Side-chain replacements in a nanobody designed against a bacterial DUF559 protein

The target was a bacterial DUF559 domain-containing protein, possibly a single domain of it: MPSNNHYNKHLKHPAKRLRNEMTKAEASLWKYILSKRQVYGQQFRRQRPIDNYIVDFVCLPLKLIIEVDGITHTYEEVTENDKIRQLKLESLGFKVIRFTDEEVSTSISSVYRNIAYEVEVLMAKIQNE

The starting binder was a nanobody (VHH): QVQLVESGGGLVQAGGSLRLSCAASGFTFDDILTRWYRQAPGKEREWVAAIDSVDGSTYYADSVKGRFTISRDNAKNTVYLQMNSLKPEDTAVYYCNVLEFGRGIIVGDYWGQGTQVTVSA

Co-folded model of the target and the binder:
Amino acid sequence: MPSNNHYNKHLKHPAKRLRNEMTKAEASLWKYILSKRQVYGQQFRRQRPIDNYIVDFVCLPLKLIIEVDGITHTYEEVTENDKIRQLKLESLGFKVIRFTDEEVSTSISSVYRNIAYEVEVLMAKIQNE
Amino acid sequence: QVQLVESGGGLVQAGGSLRLSCAASGFTFDDILTRWYRQAPGKEREWVAAIDSVDGSTYYADSVKGRFTISRDNAKNTVYLQMNSLKPEDTAVYYCNVLEFGRGIIVGDYWGQGTQVTVSA
């Protein structure tokens, strides 16, 4: 049975942030990579409401959202809801990039380099406007 | 066992130059990200520049682009921050930070003691 976004908010919220706690992968990414303006001096915020969604991390000036998806990301039902979420956020002008918990936990150096690249690209776009 | 020692701070007049050094040793792995931060009186600590050991990529905050250059001397295990065209607003304590990656994960997050830079008008 399909679920709508009013109900799916609660499904996403408990699975990802049981009582507003970050996963170990999310905490590591925040502490070592995103906090304290550690990527090009850009300020990231965590657990930020955007529209009807709570996003893991966002840099508002660049309109960049970073999501860390758990194992459930690969299930078709969760994948379809993720597409709806992503299209809505993109319609508001945000770029959404995604990493799995495993990528963050086992390859955070690559995750950092991907984030640094995306930030550099977005900063260059703003400078050319 | 990891040691970071900053040096090169001091007093300089506006328009002058200083070179900061971060001598680093004791790492287990050679995949490191060295970053400079600064903290002015009454302000939050802010990121200034970074250099990635793997590909040599350098990164700068907008406020220092074109004036500061970060570089690494592998033979001396030392990262430098060449600061040119200094302004009074560059006055701060400058900190060296190193993030060490081992087999793709973080194995260390190290901070130096800081070195004072004062730029007089």

Residues are numbered sequentially along each chain, not by an antibody numbering scheme. Every structure and every effect on binding described here was a computational prediction, and none was measured.

The site on the target combined helices and loops. The helical part included Y32 and I33, the stretch S105, T106, I108, S109, Y112 and R113, and farther along E120, M123 and Q127. The loops supplied R37, Q38, Y40, G41 and S107.

In the starting model, the binder's D31 and D52 formed salt bridges with target R113, while its L33 and V54 rested on target Y112 and R113 respectively. Binder R35 and Y37 hydrogen-bonded to target Q38, and binder W47 and Y59 lay against target Y40. CDR3 covered target Y32, T106, I108 and S109. Each variant was made from the best design so far, called the baseline, and compared with it.

The first variant combined L33V in CDR1 with G104L in CDR3. The predicted effect on affinity was strongly detrimental. L33 had leaned on target Y112, and the backbone of G104 had hydrogen-bonded to the backbone of target I108 and S109. After the replacements, the binder could not be placed on the target with confidence. Glycine allows close approach and unusual backbone angles, so leucine may have disrupted that pairing, but the shorter side chain at 33 could also have contributed. The baseline stayed as it was.

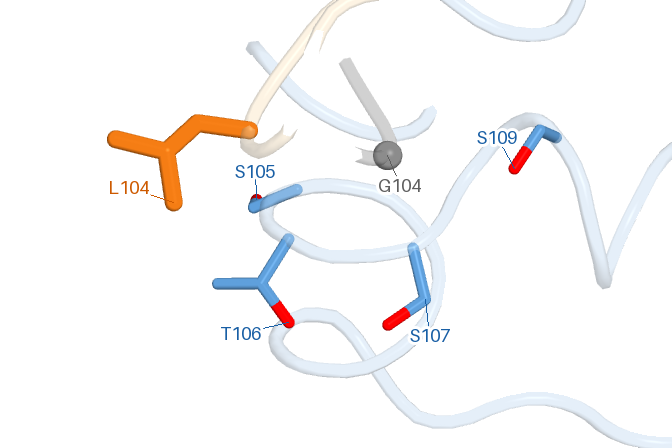
G104L laid onto the baseline's pose near target S105, T106, S107 and S109, with the old side chain gray, the new one orange and target residues blue. In every panel, a dashed line is a polar contact in that particular model; the description keeps to bonds found in a majority of the models.

The next variant paired R35T in CDR1 with G104T. Think of it as a large downgrade to predicted binding. R35 had hydrogen-bonded to target Q38, a job for which threonine has far less reach, and position 104 again acquired a side chain where the two backbones met. No reliable pose emerged, and the pair was dropped. Both variants lacking G104 had fared badly, which suggested a need for glycine there, although neither isolated it.

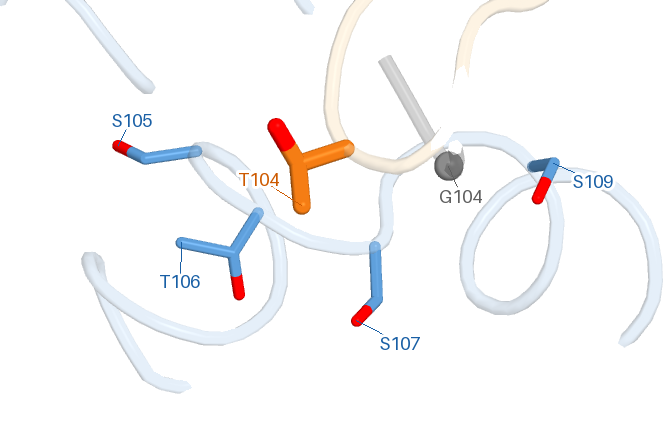
G104T laid onto the baseline's pose, with target S105, T106, S107 and S109.

Following D55N in CDR2, predicted affinity for the target increased over the baseline. Neither the aspartate nor the asparagine held a steady contact with the target, so contacts did not explain the gain. The replacement removed a negative charge while keeping nearly the same shape, and any benefit to the loop or its electrostatics remained conjecture. N55 entered the baseline.

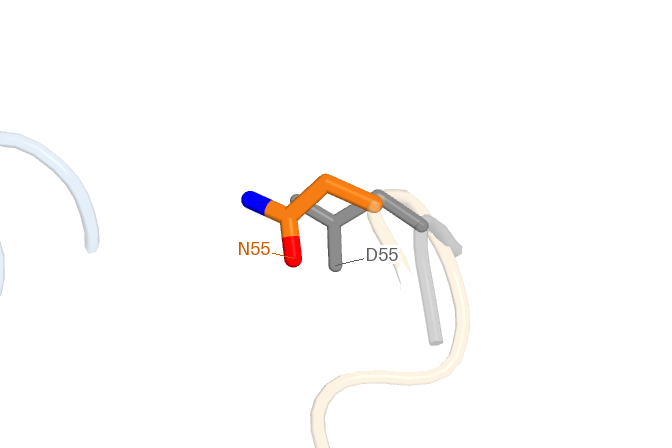
D55N, with no target residue close enough to be drawn.

For Y59N, also in CDR2, the computed effect on affinity was beneficial. The tyrosine had sat against target Y40, and the asparagine still did. An aromatic ring was evidently unnecessary for that contact, and a compact polar amide may have fitted more easily between Y40 and the nearby acidic E120 of the target. N59 was carried forward.

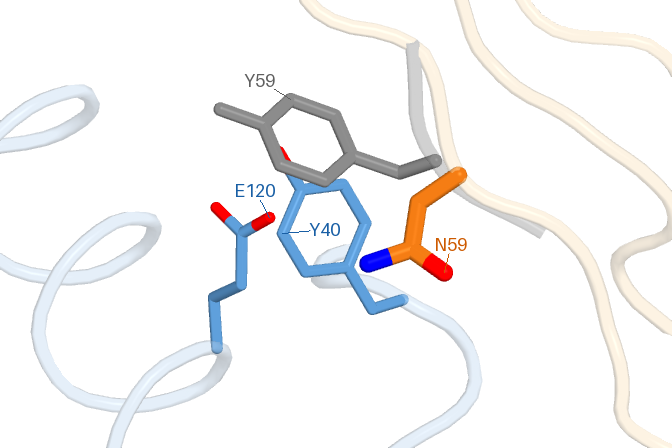
Y59N beside target Y40 and E120.

L33I in CDR1 and I106V in CDR3 came together, and amounted to an upgrade to modelled binding. I33 kept the leucine's contact with target Y112. V106, one carbon smaller than isoleucine, stayed on target Y32 but no longer reached I108. Elsewhere, binder A50 settled against target Y40 and binder F101 against target Y112, while a hydrogen bond from binder R35 to target Q38 disappeared. The interface seemed to have resettled slightly, and neither replacement could be credited alone. Both joined the baseline.

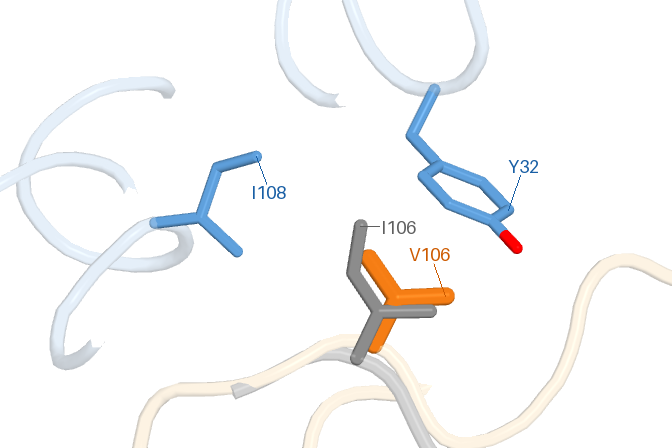
I106V with target Y32 and I108.

After I105L in CDR3, predicted affinity stayed about level with the baseline. Leucine lay against target T106 just as isoleucine had. The two are equally large and differ only in where they branch, a distinction this contact apparently did not sense. I105 was retained.

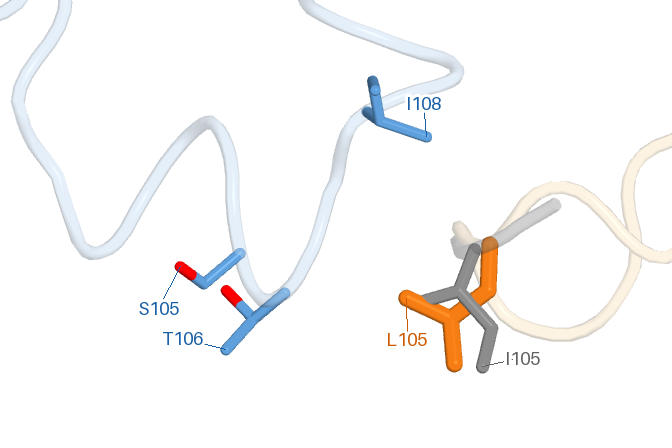
I105L near target S105, T106 and I108.

With N59F in CDR2, the expected effect on affinity was severely detrimental. Phenylalanine still touched target Y40, but binder A50 lost its own contact with that ring. Binder R35 also gave up its packing on target Q38 and its hydrogen bond to that residue's backbone, making a different hydrogen bond to Q38 instead. Together with the earlier result for tyrosine, this suggested that a bulky ring at 59 interfered with how neighboring residues met the target loop. The baseline kept N59.

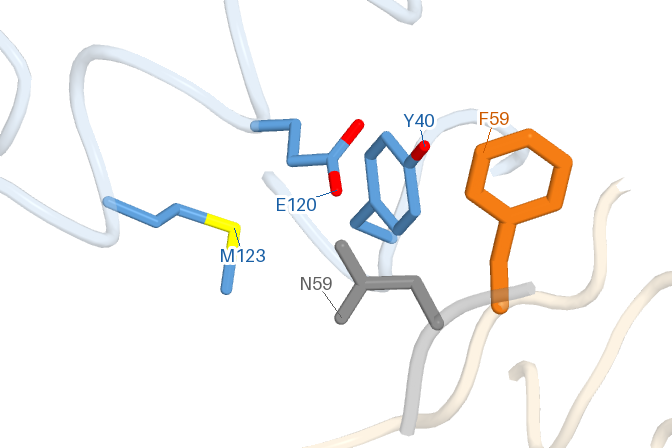
N59F among target Y40, E120 and M123.

Think of the next replacement, D109E in CDR3, as neutral for predicted binding. In the baseline, the aspartate only grazed target Q38, whereas the longer glutamate formed a salt bridge with target K36. A new ion pair need not pay off: flexible charged groups give up water and freedom of movement to form one, and those costs may have cancelled the attraction here. D109 stayed.

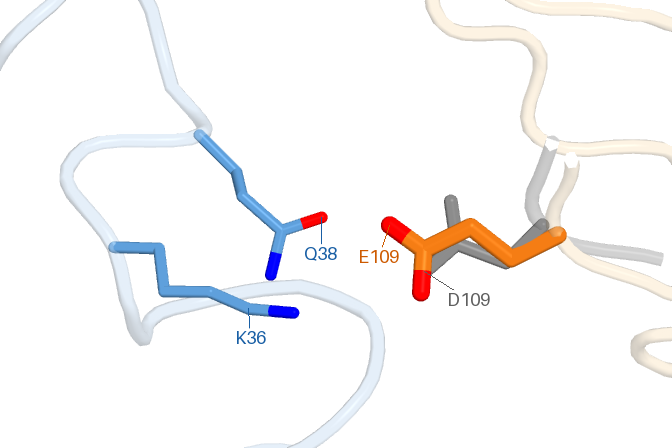
D109E with target K36 and Q38.

Following I105V in CDR3, computed affinity was essentially maintained. Valine preserved the contact with target T106, and binder R35 gained a hydrogen bond to target Q38 without evident benefit. Isoleucine, leucine and valine had now performed alike at 105, implying a contact tolerant of modest changes in aliphatic shape and size. The baseline was unchanged.

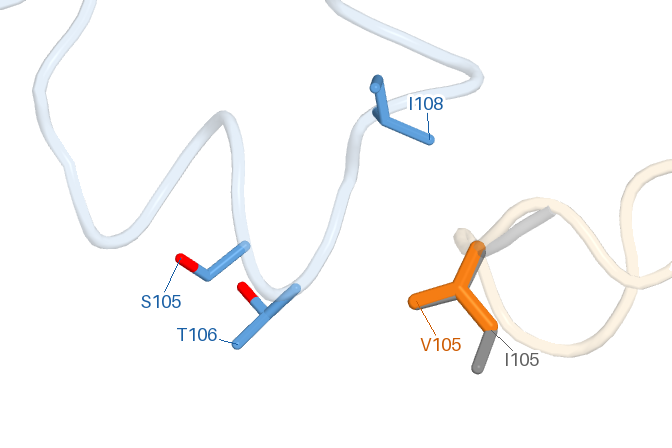
I105V near target S105, T106 and I108.

The following variant made both R103G and V106Y in CDR3, and the predicted effect on affinity was beneficial. Position 103 merely brushed target T106, whether as arginine or as glycine. Y106 took over the valine's contact with target Y32, offering a broad aromatic surface to another ring. Binder F101 also reached target I33, and binder N59 came against target E120. This variant alone could not apportion the gain between the replacements, and both passed into the baseline.

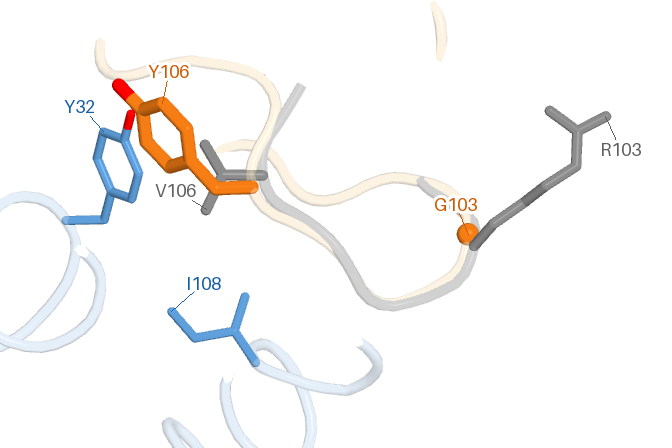
V106Y, from the variant also carrying R103G, with target Y32 and I108.

Y106V then restored the valine while leaving G103 in place, and it was a downgrade to modelled binding. Valine still met target Y32, but binder N59 lost its packing against target E120. This comparison isolated position 106 and showed that tyrosine was favored over valine in this background. The larger ring probably covered Y32 better, and may have influenced the seating of the whole binder. Y106 remained.

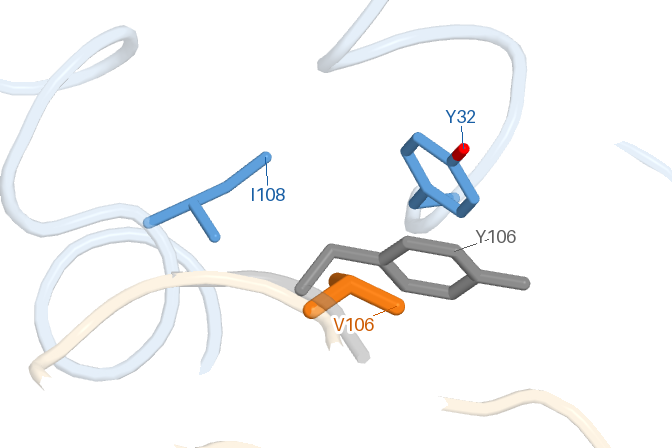
Y106V with target Y32 and I108.

After A50L in CDR2, predicted affinity fell far below the baseline. Both alanine and leucine contacted target Y40, so the list of partners did not account for the drop. A plausible inference was crowding: binder W47 and N59 already bordered that ring, and the remaining space may have suited a methyl group but not a leucine. A50 was kept.

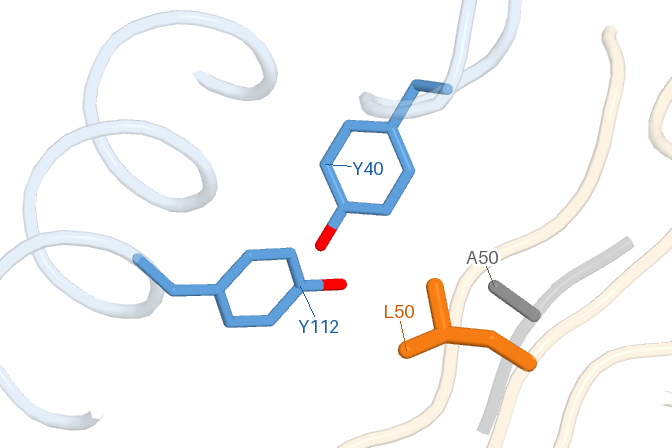
A50L beside target Y40 and Y112.

For F101V in CDR3, the computed effect on affinity was strongly detrimental. The phenylalanine had nestled among target I33, I108, S109 and Y112, a largely hydrophobic patch, and with valine the model found no dependable arrangement of the complex. Valine is also hydrophobic, but was probably too short to span the patch. The baseline retained F101.

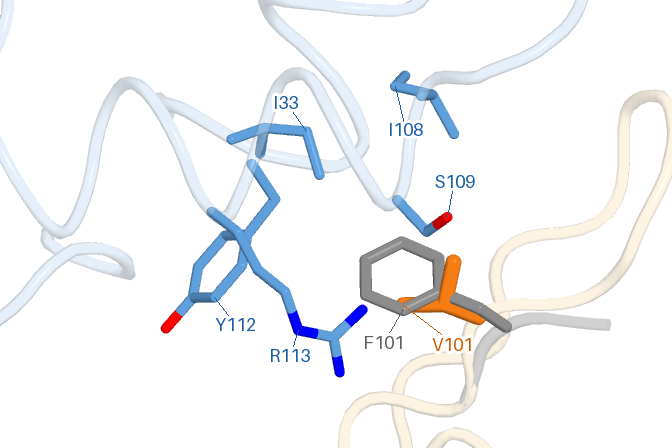
F101V laid onto the baseline's pose, with target I33, I108, S109, Y112 and R113.

V54A in CDR2 was roughly neutral for predicted binding. Valine had rested on target R113, which alanine scarcely reached, and binder N59 lost its packing against target E120. Neither contact appeared essential, perhaps because binder D31 and D52 were the main partners of R113. V54 stayed in the baseline.

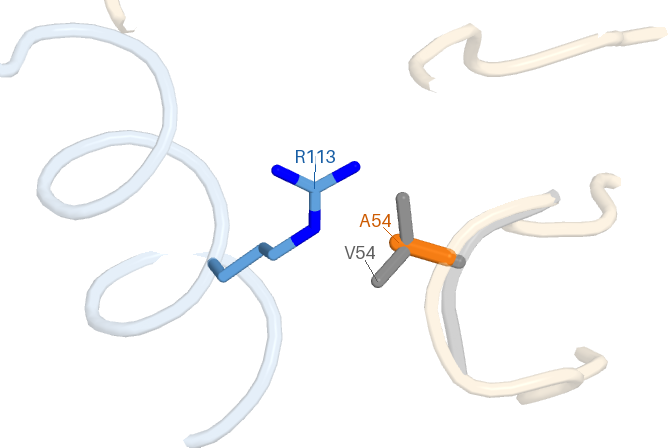
V54A next to target R113.

Following N59Y in CDR2 together with I105G in CDR3, expected affinity decreased sharply. In the baseline, N59 touched target Y40 and E120 and hydrogen-bonded to the latter, while I105 covered target T106. The variant yielded no trustworthy pose. A ring at 59 had been unfavorable before, and glycine would have removed the side-chain contact at 105 and loosened the loop, but the two effects could not be separated. Neither replacement was kept.

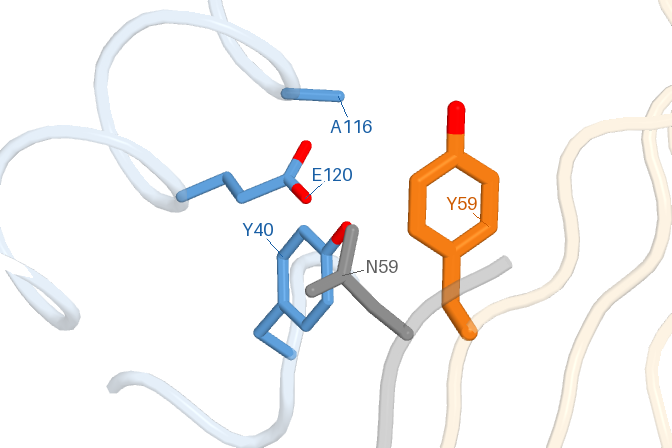
N59Y with target Y40, A116 and E120.

The best design overall was the variant that introduced R103G and V106Y. Relative to the start it carried L33I, D55N, Y59N, R103G and I106Y, and it was predicted to bind far better, with a confidently modelled interface. Its sequence was: QVQLVESGGGLVQAGGSLRLSCAASGFTFDDIITRWYRQAPGKEREWVAAIDSVNGSTNYADSVKGRFTISRDNAKNTVYLQMNSLKPEDTAVYYCNVLEFGGGIYVGDYWGQGTQVTVSA

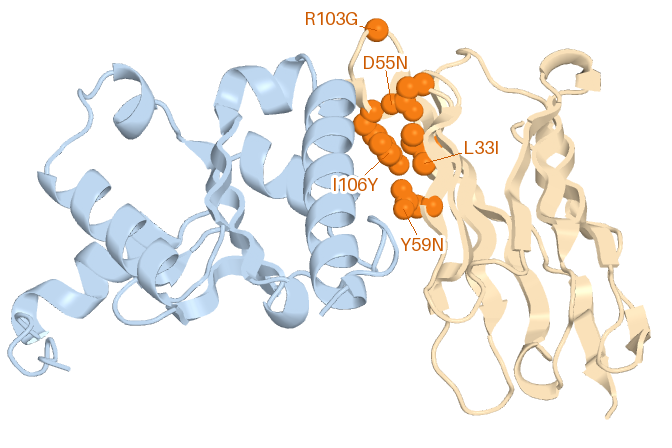
The whole final complex, with the target pale blue, the binder pale orange and the side chains that differ from the start as orange spheres.

Against this target, the predictions favored aromatic side chains in CDR3: phenylalanine at binder position 101 for the patch around target I108 and Y112, and tyrosine at 106 for target Y32. Around target Y40 they favored small residues, namely alanine at 50 and the polar asparagine at 59, which could also reach target E120. Asparagine was preferred to aspartate at 55, for unexplained reasons. The best model also retained binder D31 and D52 on target R113, I33 and L99 on target Y112, R35, Y37 and W47 along the target loop from R37 to G41, and G104 in its backbone pairing, though none of these was tested alone.

Binder position 105 accepted isoleucine, leucine or valine, and positions 54 and 109 tolerated conservative changes. The predictions argued against added bulk at 50, aromatic rings at 59, valine at 101 or 106 and, less certainly, any side chain at 104.